# Tuning an antibody Fv against Cx9C motif-containing protein 4

The starting design was an antibody Fv that sat against helices and adjoining loops of mitochondrial Cx9C motif-containing protein 4 from Eurotiomycetidae. All structures and binding effects described here were computed, not measured.

Target sequence: MGNLKQDLSHEPPCHPRACAIQDCLTKNSYNEDKCQAQIDALYECCNAFYQQQGDQASTVSCPKAGLLRLKMKQRAQAAQGNN

Starting design: VH: EVQLVESGGGLVQPGGSLRLSCAASGFEAKSYDMNWVRQAPGKGLEWVGEILPVINGGTTHYAESVKGRFTISRDDSKNSLYLQMNSLKTEDTAVYYCARIFRFFFFFFSGEYGEEPWGQGTTVTVSS VL: DIVMTQTPLSLSVTPGQPASISCKSSQSLLSGLGFTNLNWVLQKPGQSPQRLIYEAADRDSGVPDRFSGSGSGTDFTLKISRVEAEDVGVYYCMQLLSLSTFGQGTKLEIK

Numbering is sequential along each chain and follows no antibody scheme. Target Tyr30, a loop residue, was surrounded by the antibody: heavy-chain Glu50 and Arg103 hydrogen-bonded to it, while heavy-chain His61, heavy-chain Phe105 and light-chain Leu99 packed around it. The phenylalanine-rich CDR-H3 lay along helical target residues Ala18, Gln22 and Leu25 and reached the Val60 loop. CDR-L1 met target Ile21, Glu32, Tyr43 and Lys71.

Each mutant was built on, and compared with, the best design so far, called the parent sequence.

## 1. Heavy-chain F105L and light-chain L33R

Heavy-chain Phe105 had rested on target Gln22, Leu25 and Tyr30, and light-chain Leu33 on target Ile21. The F105L/L33R mutant was predicted to bind less avidly than the parent sequence. It could not be placed reliably, so its contacts were unknown. Losing aromatic surface or bringing a charge near isoleucine could have been responsible.

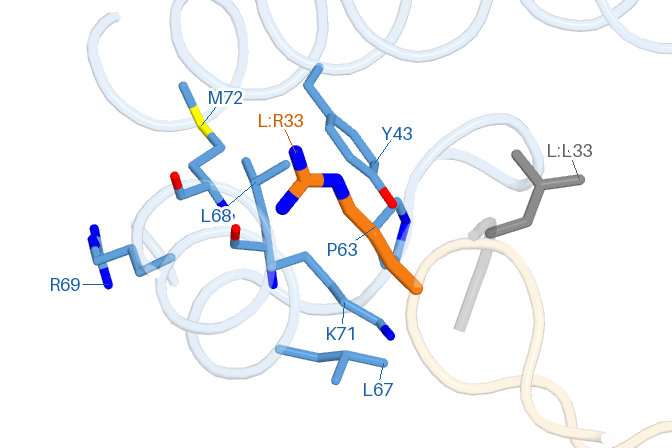
Light-chain L33R is overlaid on the earlier pose near target Tyr43, Leu67 and Lys71, with the old side chain gray, the new one orange and target residues blue. Only one of the repeated predictions is pictured each time, with dashes for its possible hydrogen bonds; the description keeps to bonds found in a majority of the models.

## 2. Heavy-chain E50Y with light-chain G34Y and L97Y

Heavy-chain Glu50 had hydrogen-bonded to target Tyr30. Light-chain Gly34 had grazed target Leu67 and Lys71, and light-chain Leu97 target Tyr30 and Glu32. Judged against the parent sequence, the triple-tyrosine mutant's predicted hold was looser. No dependable binding geometry emerged. The added rings may have crowded the interface, or the lost carboxylate may have mattered.

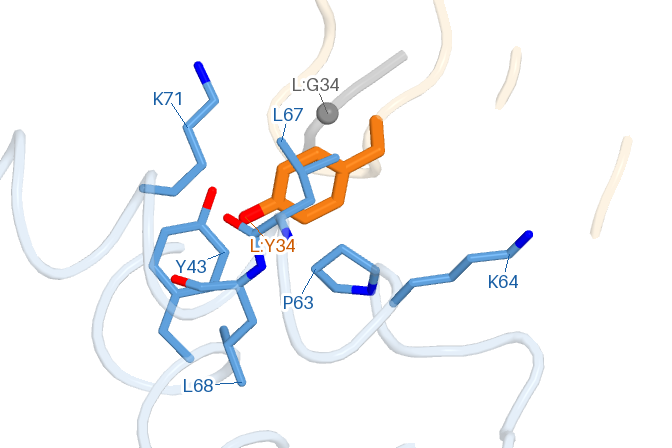
Light-chain G34Y is overlaid on the earlier pose near target Tyr43, Leu67 and Lys71.

## 3. Heavy-chain R103H

Heavy-chain Arg103 had both packed against and hydrogen-bonded to target Tyr30. Relative to the parent sequence, R103H reduced predicted binding. The mutant's position was uncertain, but histidine probably lacked the reach to do both jobs.

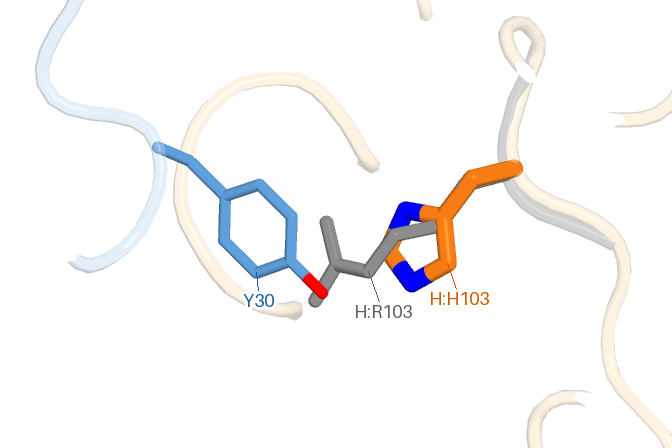
Heavy-chain R103H is overlaid on the earlier pose beside target Tyr30.

## 4. Heavy-chain F105W

This change enlarged the ring lying against target Gln22, Leu25 and Tyr30. Due to F105W, the modelled interaction was undermined. The complex was too uncertain to inspect, though the indole may have been too bulky for a space that suited phenylalanine.

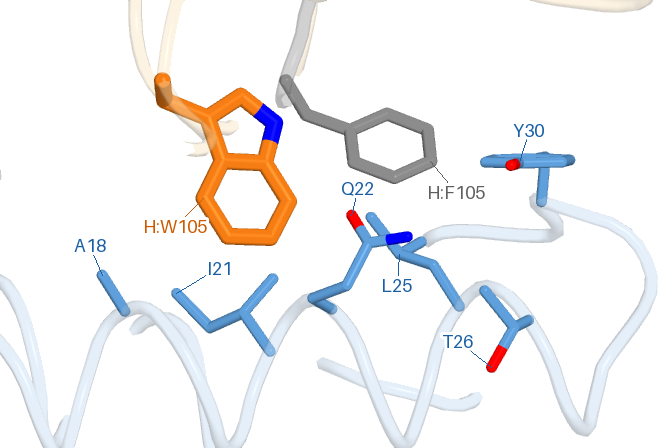
Heavy-chain F105W is shown with target Gln22, Leu25, Tyr30 and their neighbours.

## 5. Heavy-chain N56H, G57D and F104P

Heavy-chain Asn56 had only brushed target Gln22 and Asp23, while heavy-chain Gly57 and Phe104 had no consistent contact. For predicted binding, the combination was beneficial, and it became the parent sequence.

Heavy-chain His56 now packed against target Gln22 and Thr26, and heavy-chain Phe106 also reached Thr26. The new aspartate and proline made no lasting contact. The imidazole plausibly covered this polar helix face better than asparagine, but proline could also have stiffened CDR-H3, so no single change could be credited.

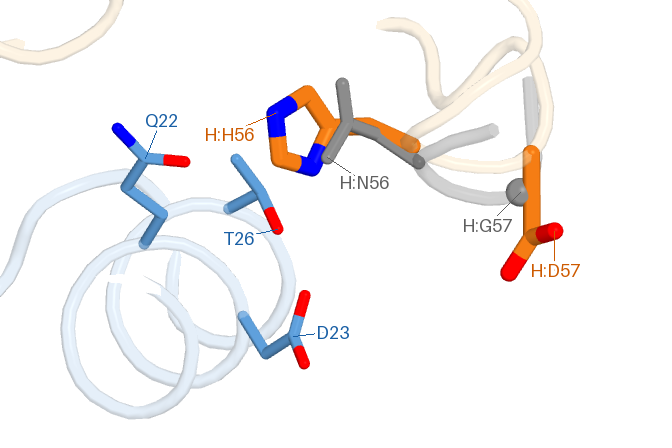
Heavy-chain N56H and G57D are shown with target Gln22, Asp23 and Thr26.

## 6. Light-chain L33M, L97W and L99H

In the new parent sequence, light-chain Leu33 lay against target Leu42 and light-chain Leu99 against target Tyr30. Light-chain Leu97 skimmed target Tyr30 and Glu32. Replacing all three leucines hurt predicted binding badly and left no trustworthy pose. Two new rings may have overfilled the Tyr30 site, although the methionine could also have contributed.

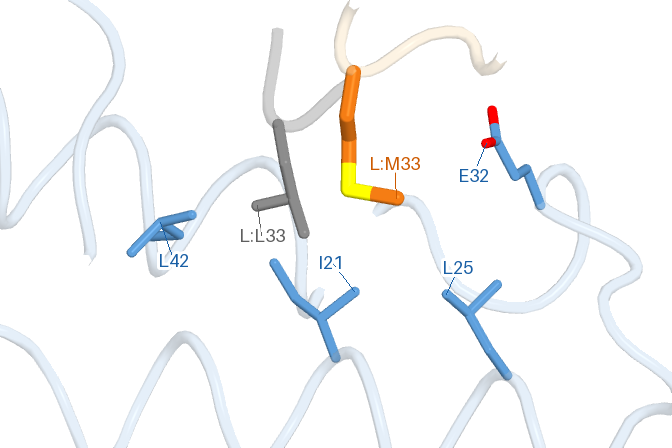
Light-chain L33M is shown with target Ile21, Leu25, Glu32 and Leu42.

## 7. Heavy-chain D33Y

Heavy-chain Asp33, in CDR-H1, had no regular partner on the target. The D33Y mutant was expected to bind less avidly than the parent sequence. The tyrosine only grazed target Gln22, Thr26 and Tyr30, while heavy-chain His61 and Phe106 lost their packing against Thr26. In this setting, the ring apparently disturbed more than it added.

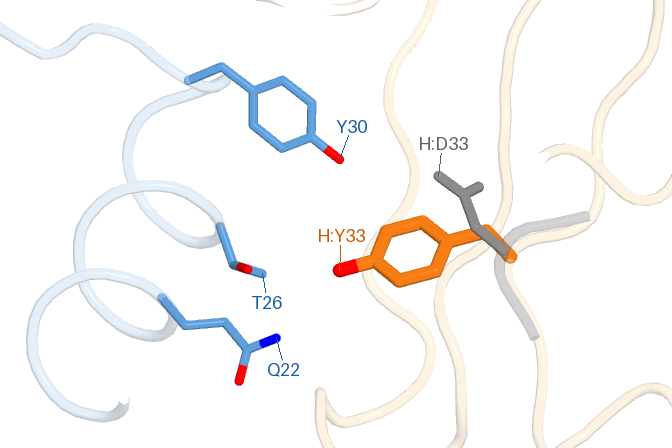
Heavy-chain D33Y is shown with target Gln22, Thr26 and Tyr30.

## 8. Heavy-chain E50R and F106L with light-chain S98G

Heavy-chain Glu50 had hydrogen-bonded to target Tyr30, which light-chain Ser98 touched lightly, and heavy-chain Phe106 had leaned on target Thr26. Against the parent sequence, this mutant's computed hold was far looser. Its placement was unresolved. The charge reversal was a plausible cause, since it put a second arginine at the Tyr30 site, but it was not tested alone.

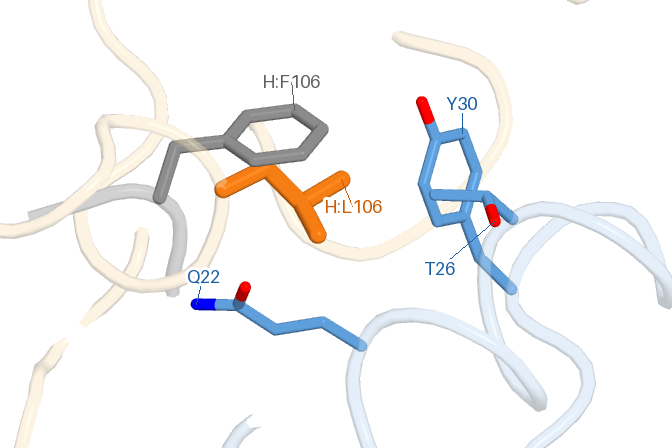
Heavy-chain F106L is overlaid on the earlier pose near target Gln22, Thr26 and Tyr30.

## 9. Heavy-chain L52Y

Heavy-chain Leu52, in CDR-H2, had sat against target Thr26. What L52Y did to predicted binding was reduce it sharply. No convincing complex resulted, perhaps because a long, rigid tyrosine could not fit where leucine met the helix.

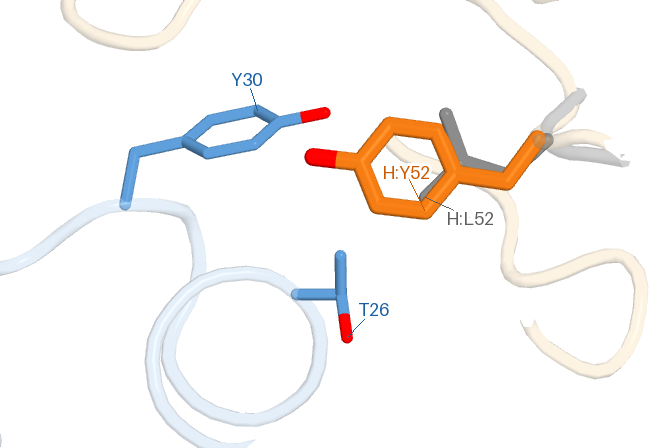
Heavy-chain L52Y is overlaid on the earlier pose near target Thr26 and Tyr30.

## 10. Heavy-chain F102T, R103P and F105W

Heavy-chain Phe102 had no persistent contact, whereas heavy-chain Arg103 held target Tyr30. Heavy-chain Phe105 packed against target Gln22 and Leu25, with its backbone hydrogen-bonded to Gln22. With these changes, the modelled interaction was severely undermined. New contacts could not be assigned. Proline removed a hydrogen-bonding side chain and may have bent the loop, on top of a tryptophan already unfavorable alone.

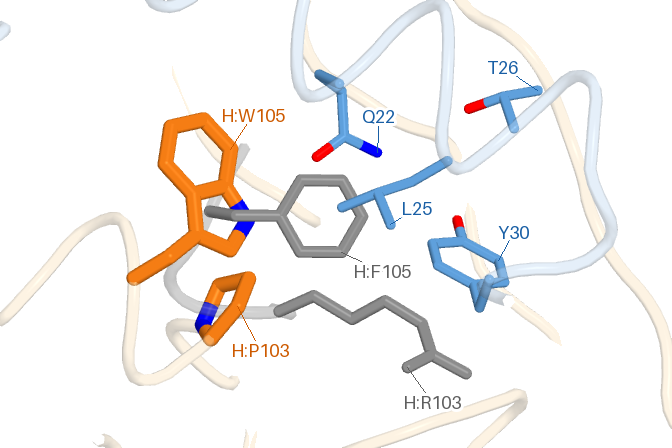
Heavy-chain F105W and R103P are shown with target Gln22, Leu25, Thr26 and Tyr30.

## 11. Heavy-chain E115G and light-chain S98G

Heavy-chain Glu115 had no stable contact, and light-chain Ser98 only brushed target Tyr30. As far as predicted binding went, the pair was beneficial, and both changes were carried forward.

Neither glycine added a contact. Instead, heavy-chain Phe109 gained a backbone-to-backbone hydrogen bond with target Val60 and left target His15. Heavy-chain Phe105 traded target Leu25 for Ala18, and heavy-chain Phe106 picked up Leu25. Added flexibility may have let CDR-H3 resettle, though the two changes could not be separated.

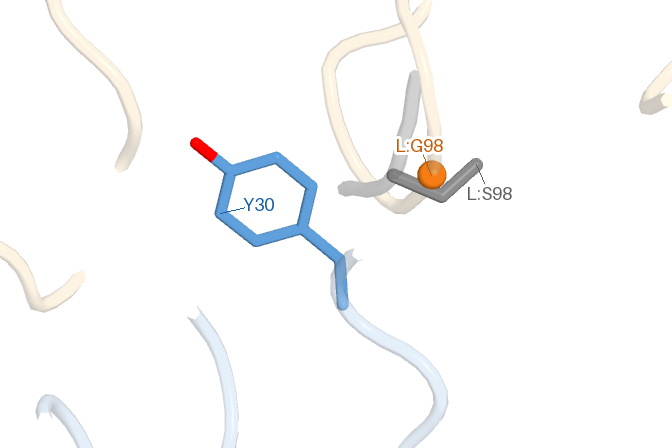
Light-chain S98G is shown beside target Tyr30.

## 12. Heavy-chain R103K and S110D with light-chain L97F

Heavy-chain Arg103 had hydrogen-bonded to target Tyr30. Heavy-chain Ser110 had skimmed target Val60, and light-chain Leu97 target Tyr30 and Glu32. Together, the changes greatly hurt predicted binding.

The lysine still packed against Tyr30 but made no hydrogen bond. The aspartate packed against Val60 and the new phenylalanine against Glu32, which also gained a hydrogen bond from light-chain Ser31. However, heavy-chain Phe106 lost target Leu25 and Tyr30, and heavy-chain Phe108 lost target Cys19. The gains probably failed to compensate because the new packing paired charged groups with nonpolar ones.

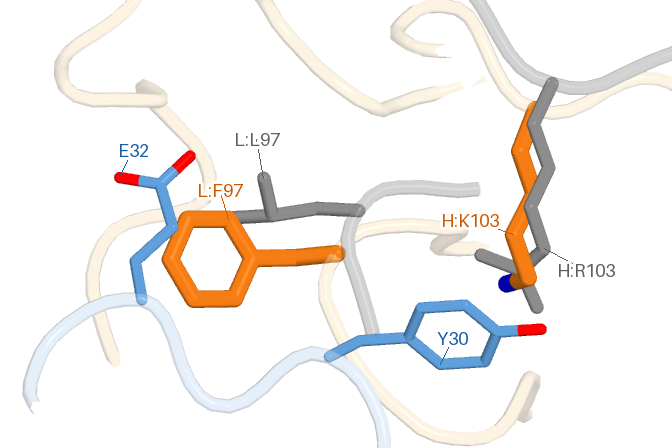
Heavy-chain R103K and light-chain L97F are shown with target Tyr30 and Glu32.

## 13. Heavy-chain D33Y

In the parent sequence, now carrying both new glycines, heavy-chain Asp33 lightly touched target Tyr30. The D33Y mutant was predicted to bind more avidly than that parent and replaced it.

The new ring packed against Tyr30, and heavy-chain Ser110 settled onto target Val60. Heavy-chain Phe106 gained a backbone hydrogen bond to target Gln22 while giving up packing against Gln22, Leu25 and Thr26. Since the same change was unfavorable in mutant 7, the glycine pair presumably allowed the two tyrosines to meet properly.

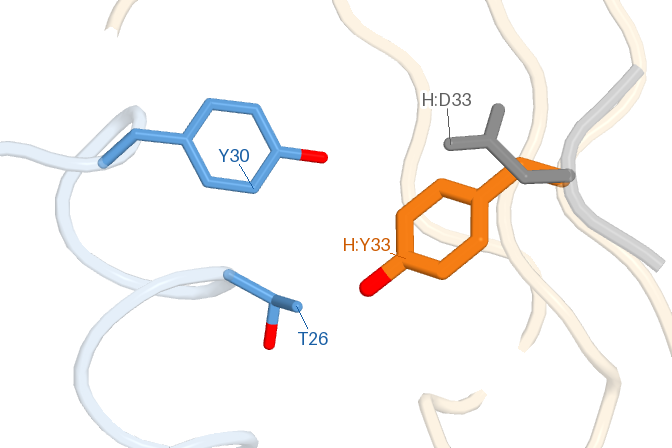
Heavy-chain D33Y is shown with target Thr26 and Tyr30.

## 14. Heavy-chain F107L

Heavy-chain Phe107, in CDR-H3, had no sustained contact with the target. Judged against the parent sequence, the F107L mutant's predicted hold was much looser. Its pose was unreliable, and target contacts did not explain the loss. The ring may have supported the loop's shape.

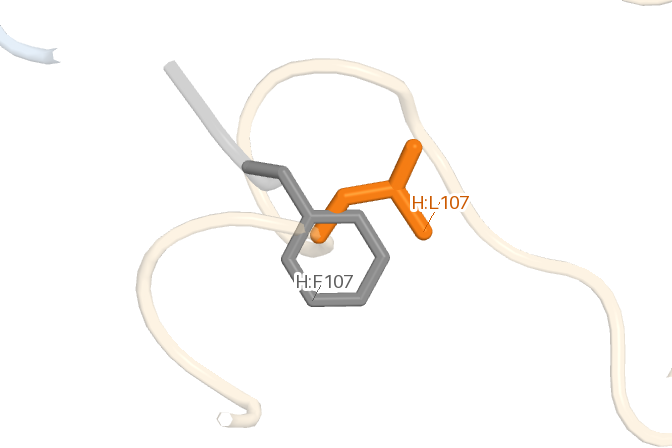
Heavy-chain F107L is shown with no target residue close enough to draw.

## 15. Heavy-chain Y33S and L52Y with light-chain G32N

Heavy-chain Tyr33 and Leu52 had packed against target Tyr30 and Thr26, respectively. The light-chain Gly32 backbone had hydrogen-bonded to target Glu32 and Tyr43. Relative to the parent sequence, these changes steeply reduced computed binding, and no clear pose remained. L52Y had already been costly alone, and removing the position 33 ring or restricting the glycine's backbone may have added to that.

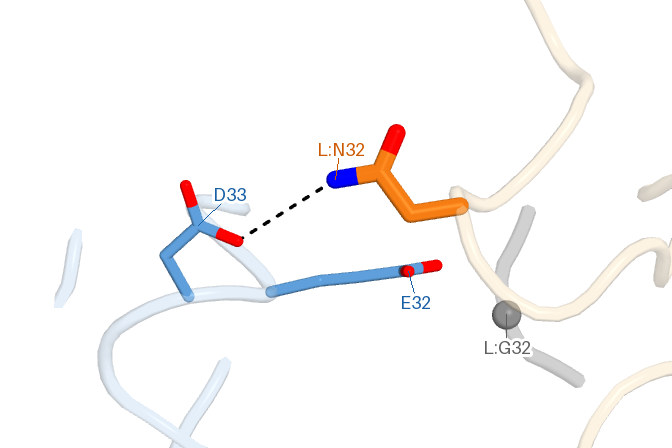
Light-chain G32N is shown with target Glu32 and Asp33.

## The final design and what the predictions favor

Mutant 13 was the best overall, carrying heavy-chain D33Y, N56H, G57D, F104P and E115G plus light-chain S98G. It was predicted to bind far better than the starting design, with moderate confidence in its interface.

Final design: VH: EVQLVESGGGLVQPGGSLRLSCAASGFEAKSYYMNWVRQAPGKGLEWVGEILPVIHDGTTHYAESVKGRFTISRDDSKNSLYLQMNSLKTEDTAVYYCARIFRPFFFFFSGEYGGEPWGQGTTVTVSS VL: DIVMTQTPLSLSVTPGQPASISCKSSQSLLSGLGFTNLNWVLQKPGQSPQRLIYEAADRDSGVPDRFSGSGSGTDFTLKISRVEAEDVGVYYCMQLLGLSTFGQGTKLEIK

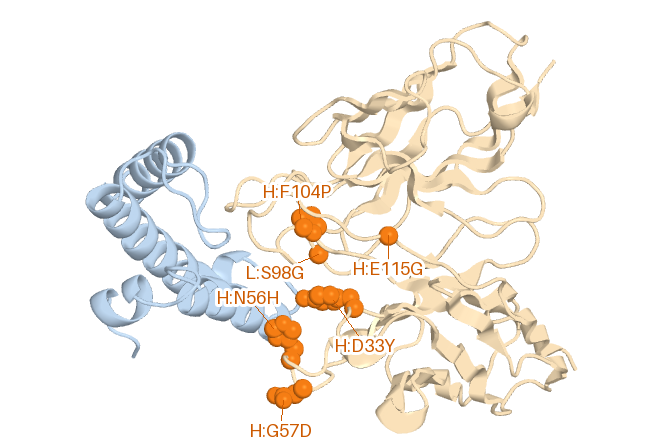
The final complex is shown with the target pale blue, the binder pale orange and side chains that differ from the start as orange spheres.

The predictions favored enclosing target Tyr30, with hydrogen bonds from heavy-chain Glu50 and Arg103 and packing from heavy-chain His61 and light-chain Leu99. Tyrosine at heavy-chain 33 helped only once the glycine pair was present. Along the target helix, they favored leucine at heavy-chain 52 against Thr26 and phenylalanines at heavy-chain 105 and 108 against Ala18 and Gln22. Heavy-chain His56 joined this patch as part of a favorable trio.

Backbone hydrogen bonds secured the flanks, from heavy-chain Phe109 to target Val60 and from light-chain Gly32 to target Glu32 and Tyr43. Light-chain Leu33 supplied a nonpolar partner for target Ile21 and Ile39.

The predictions argued against larger side chains at heavy-chain 52 and 105, against replacing heavy-chain Arg103, and against trimming heavy-chain Phe107 merely because it lacked a target contact. Replacing heavy-chain Glu50 or putting aromatics at light-chain 97 also looked unfavorable, although those changes were only tried alongside others.